# Fitting a minibinder to the helical face of FliT

A surface that mixes hydrocarbon with charge poses a double problem. A partner must cover the apolar side chains closely enough to displace water, while giving the charged groups beside them acceptable neighbours. The flagellar protein FliT from Janthinobacterium presented such a surface to a 64-residue minibinder. All structures and binding outcomes described here were computed, and none was measured in an assay.

Target sequence: MNSNDVLSMYENIAGLTNQMVVAARSEDWESLDALEHQCASAASATQVGTVPALSGSSRMRKLELIKQILANDRAICNITEPWMAQLSRAMPAPRAHR

Starting binder: MSEPERIARELVRELRAISSDPGEALYNFLAADKTVDRLERQGADPIYIGWLVKREIRRIRAAQ

Structure prediction before any mutation:
């Protein structure tokens, strides 16, 4: 996997998480669940081989994408699991299965 | 257990040591440049590790 392949993977995941935010805000739980599986599949692909180290502008772009993906994920969790605050331990998730 | 799963469980242990609500601390912790640098040195992808960390936090909370 080369540097362009790594950046393309993060761009893809960022795009999927953008769609997930929209789905969560629209309460489209079926779409959200499908998108989450696509994200998990895409992210797990990085564990098949060595991910090359990036430097310079490519690394800066990677870091930017990671922060964007995490911000999207935080926004989704704030919608789907707001009741899982520090006191909640048995609260069911709104999704069918994870 | 796989190496990414071991890394994720270690991170969860660290989160629990510094926060009573690891769910709230999670995103600040994962987004920190130091954390990203650490994971890259371990050959781990921060996004996949983040997913495993969330899964482990949910498992711990559900078992309480």
């Amino acid at each position: 996997m080369n540097s362009n392949d790594v950046l393309s993977m993060y761009e893809n995941i960022a795009g999927l998480t953008n769609q997930m935010v929209v789905a969560a805000r629209s309460e489209d739980w079926e779409s959200l669940d499908a998108l989450e599986h696509q994200c998990a599949s895409a992210a797990s692909a990085t564990q098949v081989g060595t991910v090359p180290a990036l430097s310079g502008s490519s690394r800066m772009r990677k870091l930017e994408l990671i922060k964007q993906i995490l911000a999207n994920d935080r926004a989704i969790c704030n919608i789907t699991e707001p009741w899982m605050a520090q006191l909640s331990r048995a609260m069911p998730a709104p999704r069918a299965h994870r | 257990m796989s190496e990414p799963e071991r890394i994720a469980r270690e991170l969860v242990r660290e989160l629990r040591a510094i926060s009573s609500d690891p769910g709230e601390a999670l995103y600040n912790f994962l987004a920190a440049d130091k954390t990203v640098d650490r994971l890259e040195r371990q050959g781990a992808d921060p996004i996949y590790i983040g997913w495993l960390v969330k899964r482990e936090i949910r498992r711990i909370r559900a078992a309480q």

In the starting model, the binder's second, third and fourth helices lay against a strip of target residues comprising Leu63, Ile66, Ile69, Leu70 and Tyr10. Around it were the target's basic Arg59, Lys62, Lys67 and Arg74 and its acidic Asp73 and Glu81. Each variant was made from the current lead, the best design up to that point, and compared with it. Every change was in the binder.

## 1. Ile47 to Thr

The binder with Ile47 to Thr was predicted to bind far less avidly than the starting design. Ile47, in the fourth helix, had nestled against the target's Tyr10, Ile66, Ile69 and Leu70. With threonine, no reliable binding arrangement emerged. Threonine is branched like isoleucine but smaller and polar, and probably matched this apolar pocket poorly.

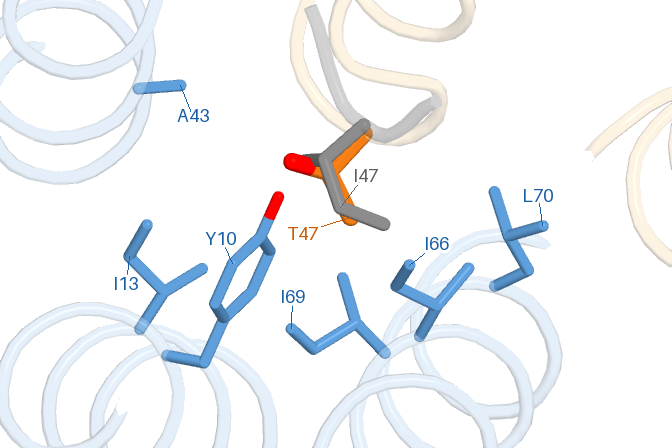
Ile47 to Thr near the target's Tyr10, Ile66, Ile69 and Leu70, with the old side chain gray, the new one orange and target residues blue. In every panel, a dashed line is a polar contact in that particular model; the text counts only contacts that most of the models share.

## 2. Trp51 to Tyr

With Trp51 to Tyr, predicted affinity was improved. Neither ring held a lasting contact with the target from this fourth-helix position, so the contacts did not explain the gain. The variant became the current lead.

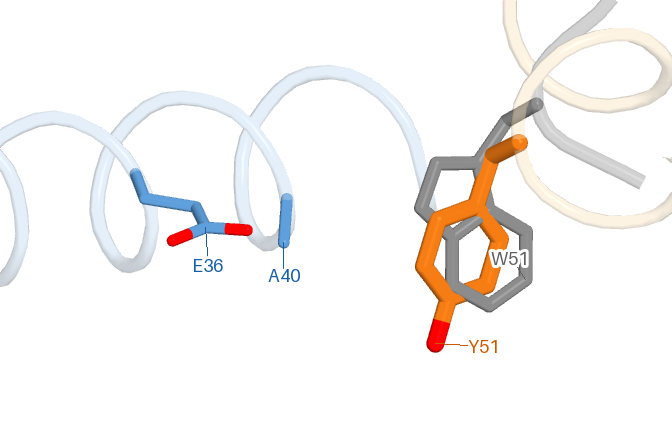
Trp51 to Tyr, with the target's Glu36 and Ala40.

## 3. Glu24 to Tyr and Lys54 to Asp

Together, Glu24 to Tyr and Lys54 to Asp greatly weakened the modelled binding. Glu24, in the second helix, had grazed the target's Arg74, whereas tyrosine found no regular partner. Lys54, in the fourth, had formed a salt bridge with the target's Asp73 and leaned on Met84. Asp54 paired with Arg74 instead, and the binder docked differently. Placing an acid near Asp73 may have disfavoured the original arrangement, though neither change was tested alone.

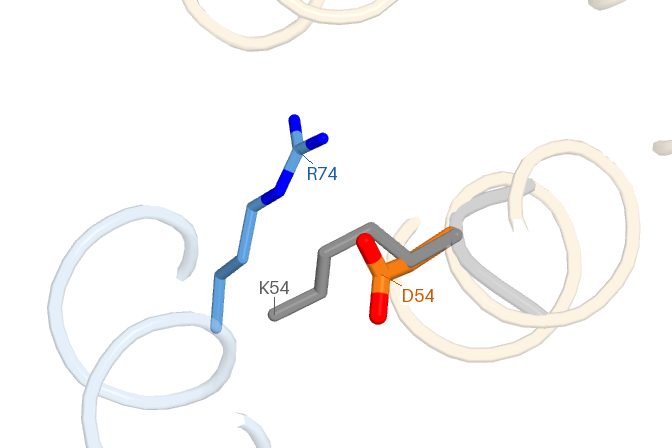
Lys54 to Asp and the target's Arg74, with the old binder laid onto the new pose.

## 4. Ile47 to Ala

The expected effect of Ile47 to Ala on affinity was severely detrimental. Isoleucine had touched the target's Ile66, Ile69 and Leu70 in the current lead, but the alanine variant could not be placed with confidence. A lone methyl group presumably left too much of the pocket empty.

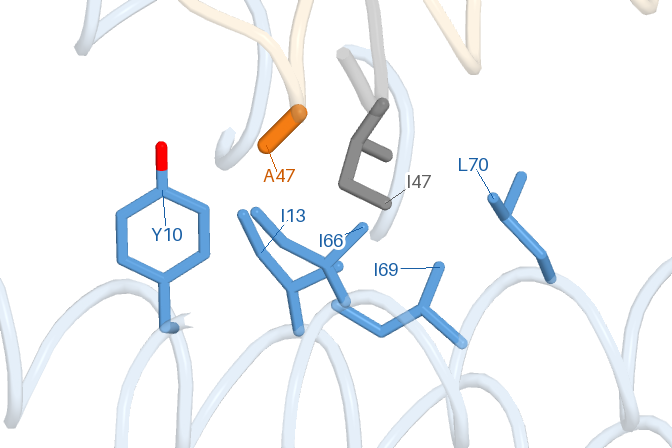
Ile47 to Ala, with the target's Tyr10, Ile66, Ile69 and Leu70.

## 5. Ile47 to Phe

Under Ile47 to Phe, predicted affinity fell steeply. Again no dependable complex formed to replace the contacts with the target's Ile66, Ile69 and Leu70. Phenylalanine is amply hydrophobic, so the pocket appeared to select for shape as well, and a broad, rigid ring may not have fitted.

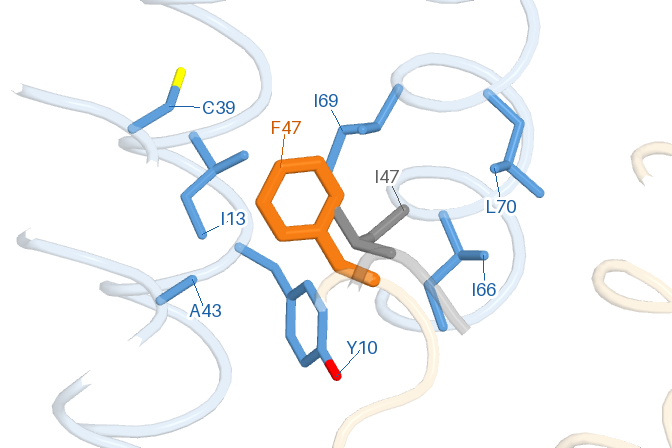
Ile47 to Phe among the target's Tyr10, Ile13, Ile66, Ile69 and Leu70.

## 6. Ile47 to Gly

The Ile47 to Gly variant had a far lower computed affinity than the current lead, and its position on the target was unresolved. Glycine offered the pocket no side chain and may also have loosened the helix. Smaller, larger and more polar replacements had all fared badly, suggesting a close steric match to isoleucine.

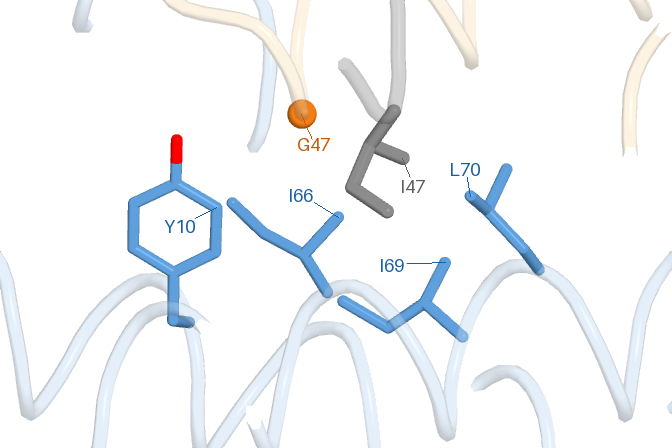
Ile47 to Gly, with the target's Tyr10, Ile66, Ile69 and Leu70.

## 7. Leu26 to Met and Leu30 to Gln

The binder with Leu26 to Met and Leu30 to Gln was expected to bind much less avidly. In the second helix, Leu30 had rested on the target's Leu70, which glutamine only brushed, and Met26 lost the faint contact of Leu26 with the target's Met84. The binder shifted, gaining contacts through Glu24 and Tyr48 but leaving the target's Trp83 and Met84. Poorer cover for Leu70 was a plausible cause, although the two changes could not be separated.

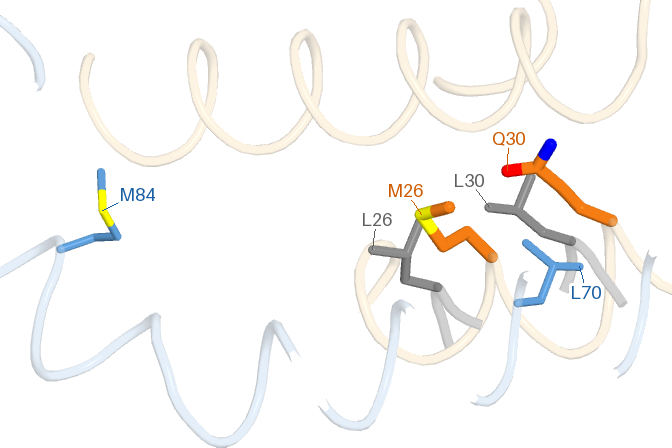
Leu30 to Gln and Leu26 to Met, with the target's Leu70 and Met84.

## 8. Gly23 to Arg

With Gly23 to Arg, predicted affinity was compromised. Glycine, in the second helix, had just reached the target's Ala85 and Ser88. Arginine lay against Cys77 and formed a salt bridge with Glu81. The binder moved and made further salt bridges, but its Lys54 and Ile57 parted from the target's Met84 and Trp83. The new ion pairs apparently did not repay the cost of accommodating a long side chain.

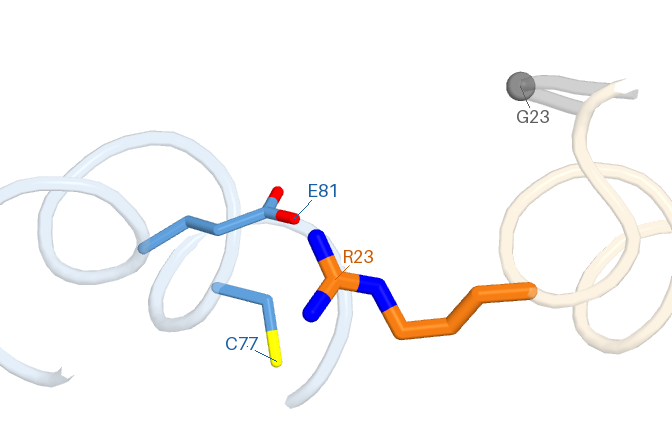
Gly23 to Arg by the target's Cys77 and Glu81, with the old binder laid onto the new pose.

## 9. Arg16 to Val and Leu30 to Phe

Combining Arg16 to Val with Leu30 to Phe weakened the modelled binding drastically. Arg16, in the first helix, had made no persistent target contact, while Leu30 had covered the target's Leu70. The variant had no trustworthy docking geometry. A ring might have crowded Leu70, but this pair alone could not apportion the loss.

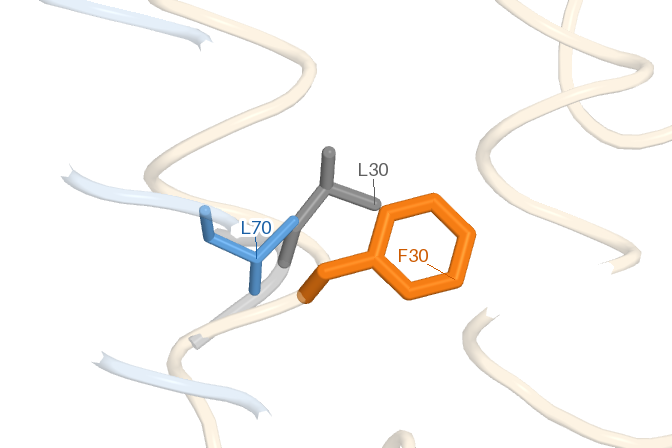
Leu30 to Phe, with the target's Leu70.

## 10. Pro22 to Gln

Pro22 to Gln had no appreciable expected effect on affinity. Proline, early in the second helix, had stood clear of the target. Glutamine reached the target's Leu87 and Ser88 and hydrogen-bonded to the Ser88 backbone. The binder shifted and gained other contacts, while Ile47 slipped off the target's Leu70. Gains and losses may have cancelled, and the change was not kept.

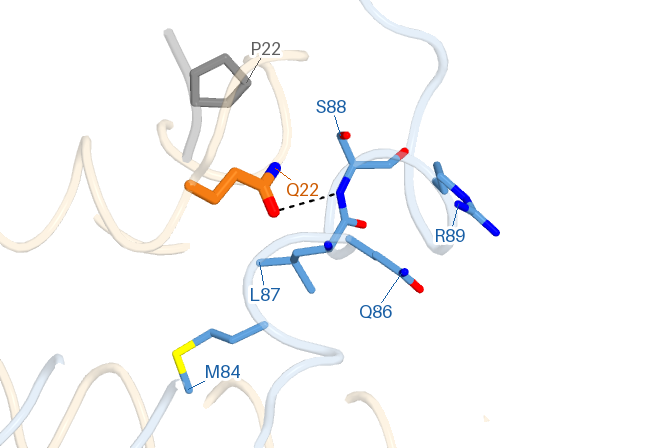
Pro22 to Gln, with the target's Met84, Leu87 and Ser88.

## 11. Leu30 to Met and Asp37 to Glu

Under Leu30 to Met and Asp37 to Glu, predicted affinity went down. Met30 still touched the target's Leu70, and Glu37, in the third helix, preserved the salt bridge with the target's Arg59. Yet the binder shifted, separating its Ile47 from Leu70 and its Ile57 from Trp83. Either longer side chain may have disturbed the fit despite retaining its partner.

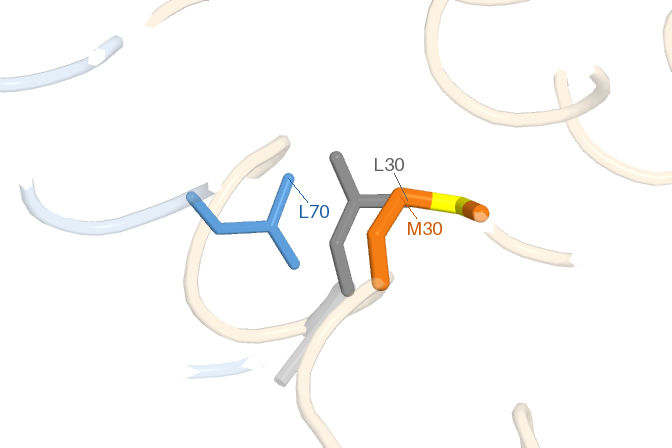
Leu30 to Met, with the target's Leu70.

## 12. Ala17 to Val

The Ala17 to Val variant had a computed affinity similar to that of the current lead. Neither side chain engaged the target from this first-helix position. A shift brought the binder's Leu15 and Arg16 against the target's Leu87 and Met91, while contacts with Leu70 and Glu81 were lost elsewhere. The exchange seemed neutral, and alanine was retained.

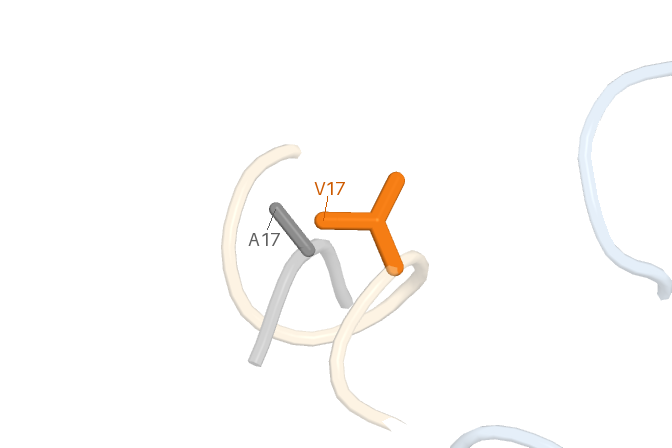
Ala17 to Val, with the old binder laid onto the new pose and no target residue close enough to draw.

## 13. Arg16 to Val

The binder with Arg16 to Val alone was predicted to bind less avidly. Neither residue kept hold of the target, so the contacts offered no explanation, though valine's weaker preference for helices may have mattered. The loss was smaller than in variant 9, suggesting that Phe30 had added to the damage there.

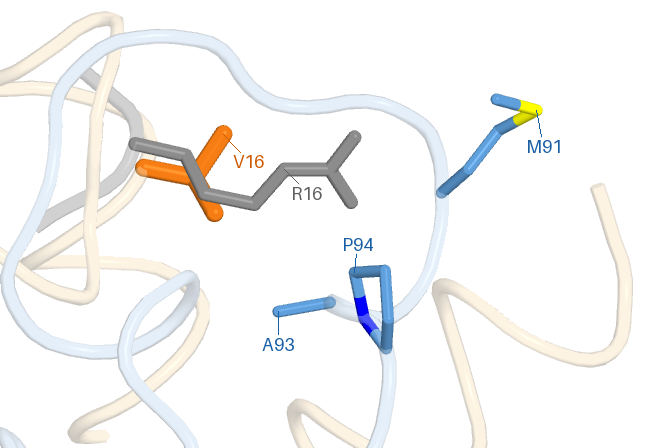
Arg16 to Val, with the target's Met91, Ala93 and Pro94.

## 14. Thr35 to Gly and Tyr48 to Trp

With Thr35 to Gly and Tyr48 to Trp, predicted affinity was greatly improved. Position 35, in the third helix, was out of steady contact before and after. Tyr48, in the fourth, had touched and hydrogen-bonded to the target's Gln47. Tryptophan gave up that bond but spread across Ala43, Ser44 and Gln47, where small side chains leave room for a broad ring.

The binder shifted, bringing Tyr51 onto the target's Ala40 and Glu24 into a salt bridge with Arg74, at the expense of some contact with Tyr10, Leu70 and Met84. The larger ring was a likely contributor, but its effect was not isolated from that of Gly35. Both changes entered the current lead.

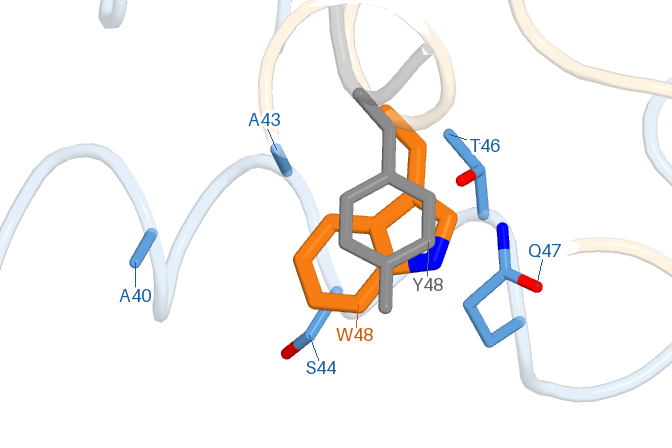
Tyr48 to Trp, with the target's Ala43, Ser44 and Gln47.

## 15. Tyr27 to Arg

Tyr27 to Arg strengthened the modelled binding. Tyrosine, in the second helix, had lain along the target's Leu70, Asp73 and Arg74 and hydrogen-bonded to Asp73. Arginine covered the same residues and turned that bond into a salt bridge. The ion pair evidently outweighed any repulsion from Arg74, perhaps helped by the binder's acidic Glu24 nearby. The change was carried forward.

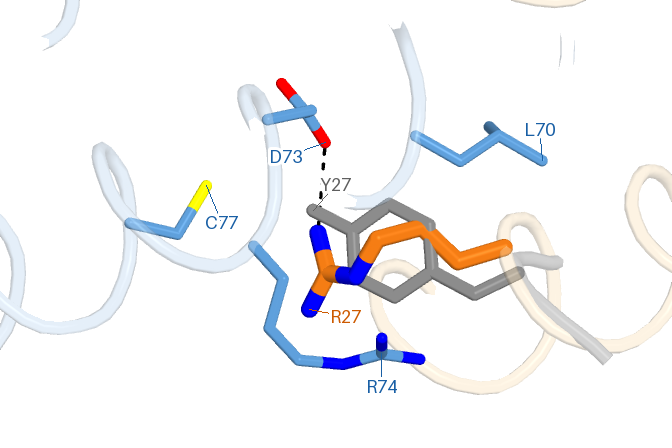
Tyr27 to Arg, with the target's Leu70, Asp73 and Arg74.

## 16. Glu24 to Trp

The expected effect of Glu24 to Trp was detrimental. The salt bridge with the target's Arg74 disappeared, and tryptophan found no stable contact in return. An acid probably suited this position, especially with the binder's Arg27 now close to Arg74.

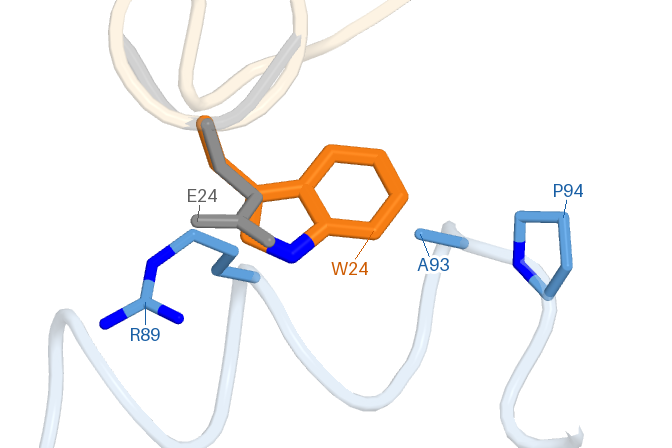
Glu24 to Trp and the target's Arg89, Ala93 and Pro94, with the old binder laid onto the new pose.

## 17. Leu30 to Ile and Tyr51 to Phe

Under Leu30 to Ile and Tyr51 to Phe, predicted affinity declined. Ile30 still met the target's Leu70 and Phe51 its Ala40, so the contacts did not account for the result. Either the altered branching or the missing hydroxyl could have been responsible.

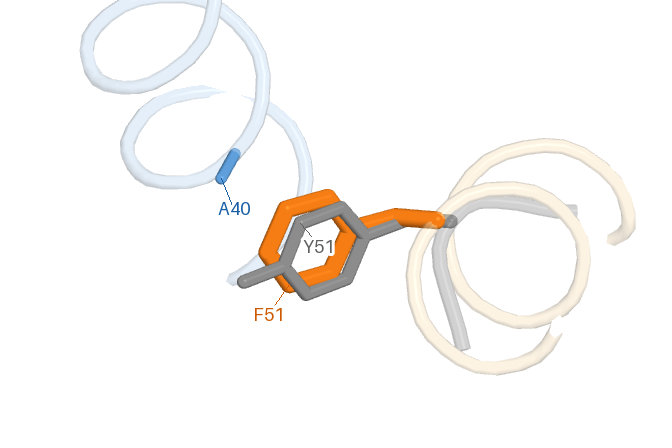
Tyr51 to Phe, with the target's Ala40.

## 18. Trp48 to Ile and Arg58 to His

The variant with Trp48 to Ile and Arg58 to His had a far lower computed affinity. Isoleucine retained the target's Ala43 but no longer reached Ser44 or Gln47. Arg58, in the fourth helix, had formed a salt bridge with the target's Glu36, whereas the shorter, mostly neutral histidine only skimmed Met84. The binder's Asp45 also left the target's Thr46. Lost surface and lost charge probably both counted, in unknown proportion.

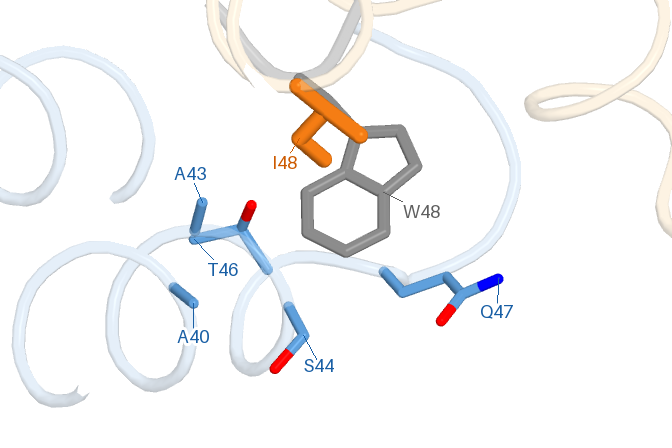
Trp48 to Ile, with the target's Ala43, Ser44 and Gln47.

## What FliT asked of a binder

The best design was variant 15, which carried Tyr27 to Arg, Thr35 to Gly, Tyr48 to Trp and Trp51 to Tyr. It had a confidently modelled interface and was predicted to bind far more strongly than the starting binder.

Final sequence: MSEPERIARELVRELRAISSDPGEALRNFLAADKGVDRLERQGADPIWIGYLVKREIRRIRAAQ

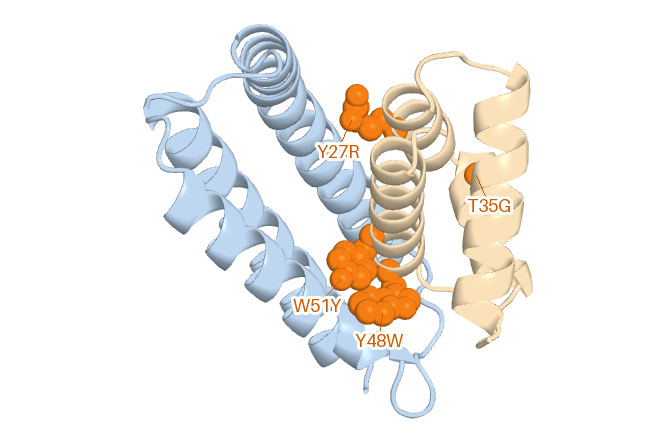
The final complex, with the target pale blue, the binder pale orange and side chains that differ from the start shown as orange spheres.

The predictions favored a closely fitted apolar centre. Above all they favored isoleucine at binder position 47, against the target's Tyr10, Ile66 and Ile69. They also favored Leu30 over the target's Leu70, a broad Trp48 across Ala43, Ser44 and Gln47, and Tyr51 beside Ala40, although positions 30 and 48 were only ever changed alongside others.

Around that centre, the predictions favored complementary charges, with the binder's Arg27 and Lys54 facing the target's Asp73, Glu24 facing Arg74, and Arg58 facing Glu36. The final model also paired the binder's Asp37 and Glu40 with the target's Arg59 and Lys62, and Arg61 with Glu81, though none of these was tested alone.

The predictions argued against resizing position 47, trading charged partners for aromatic rings, and placing arginine at 23 or valine at 16. Extra contacts at the margins brought no predicted benefit when contacts elsewhere were lost in exchange.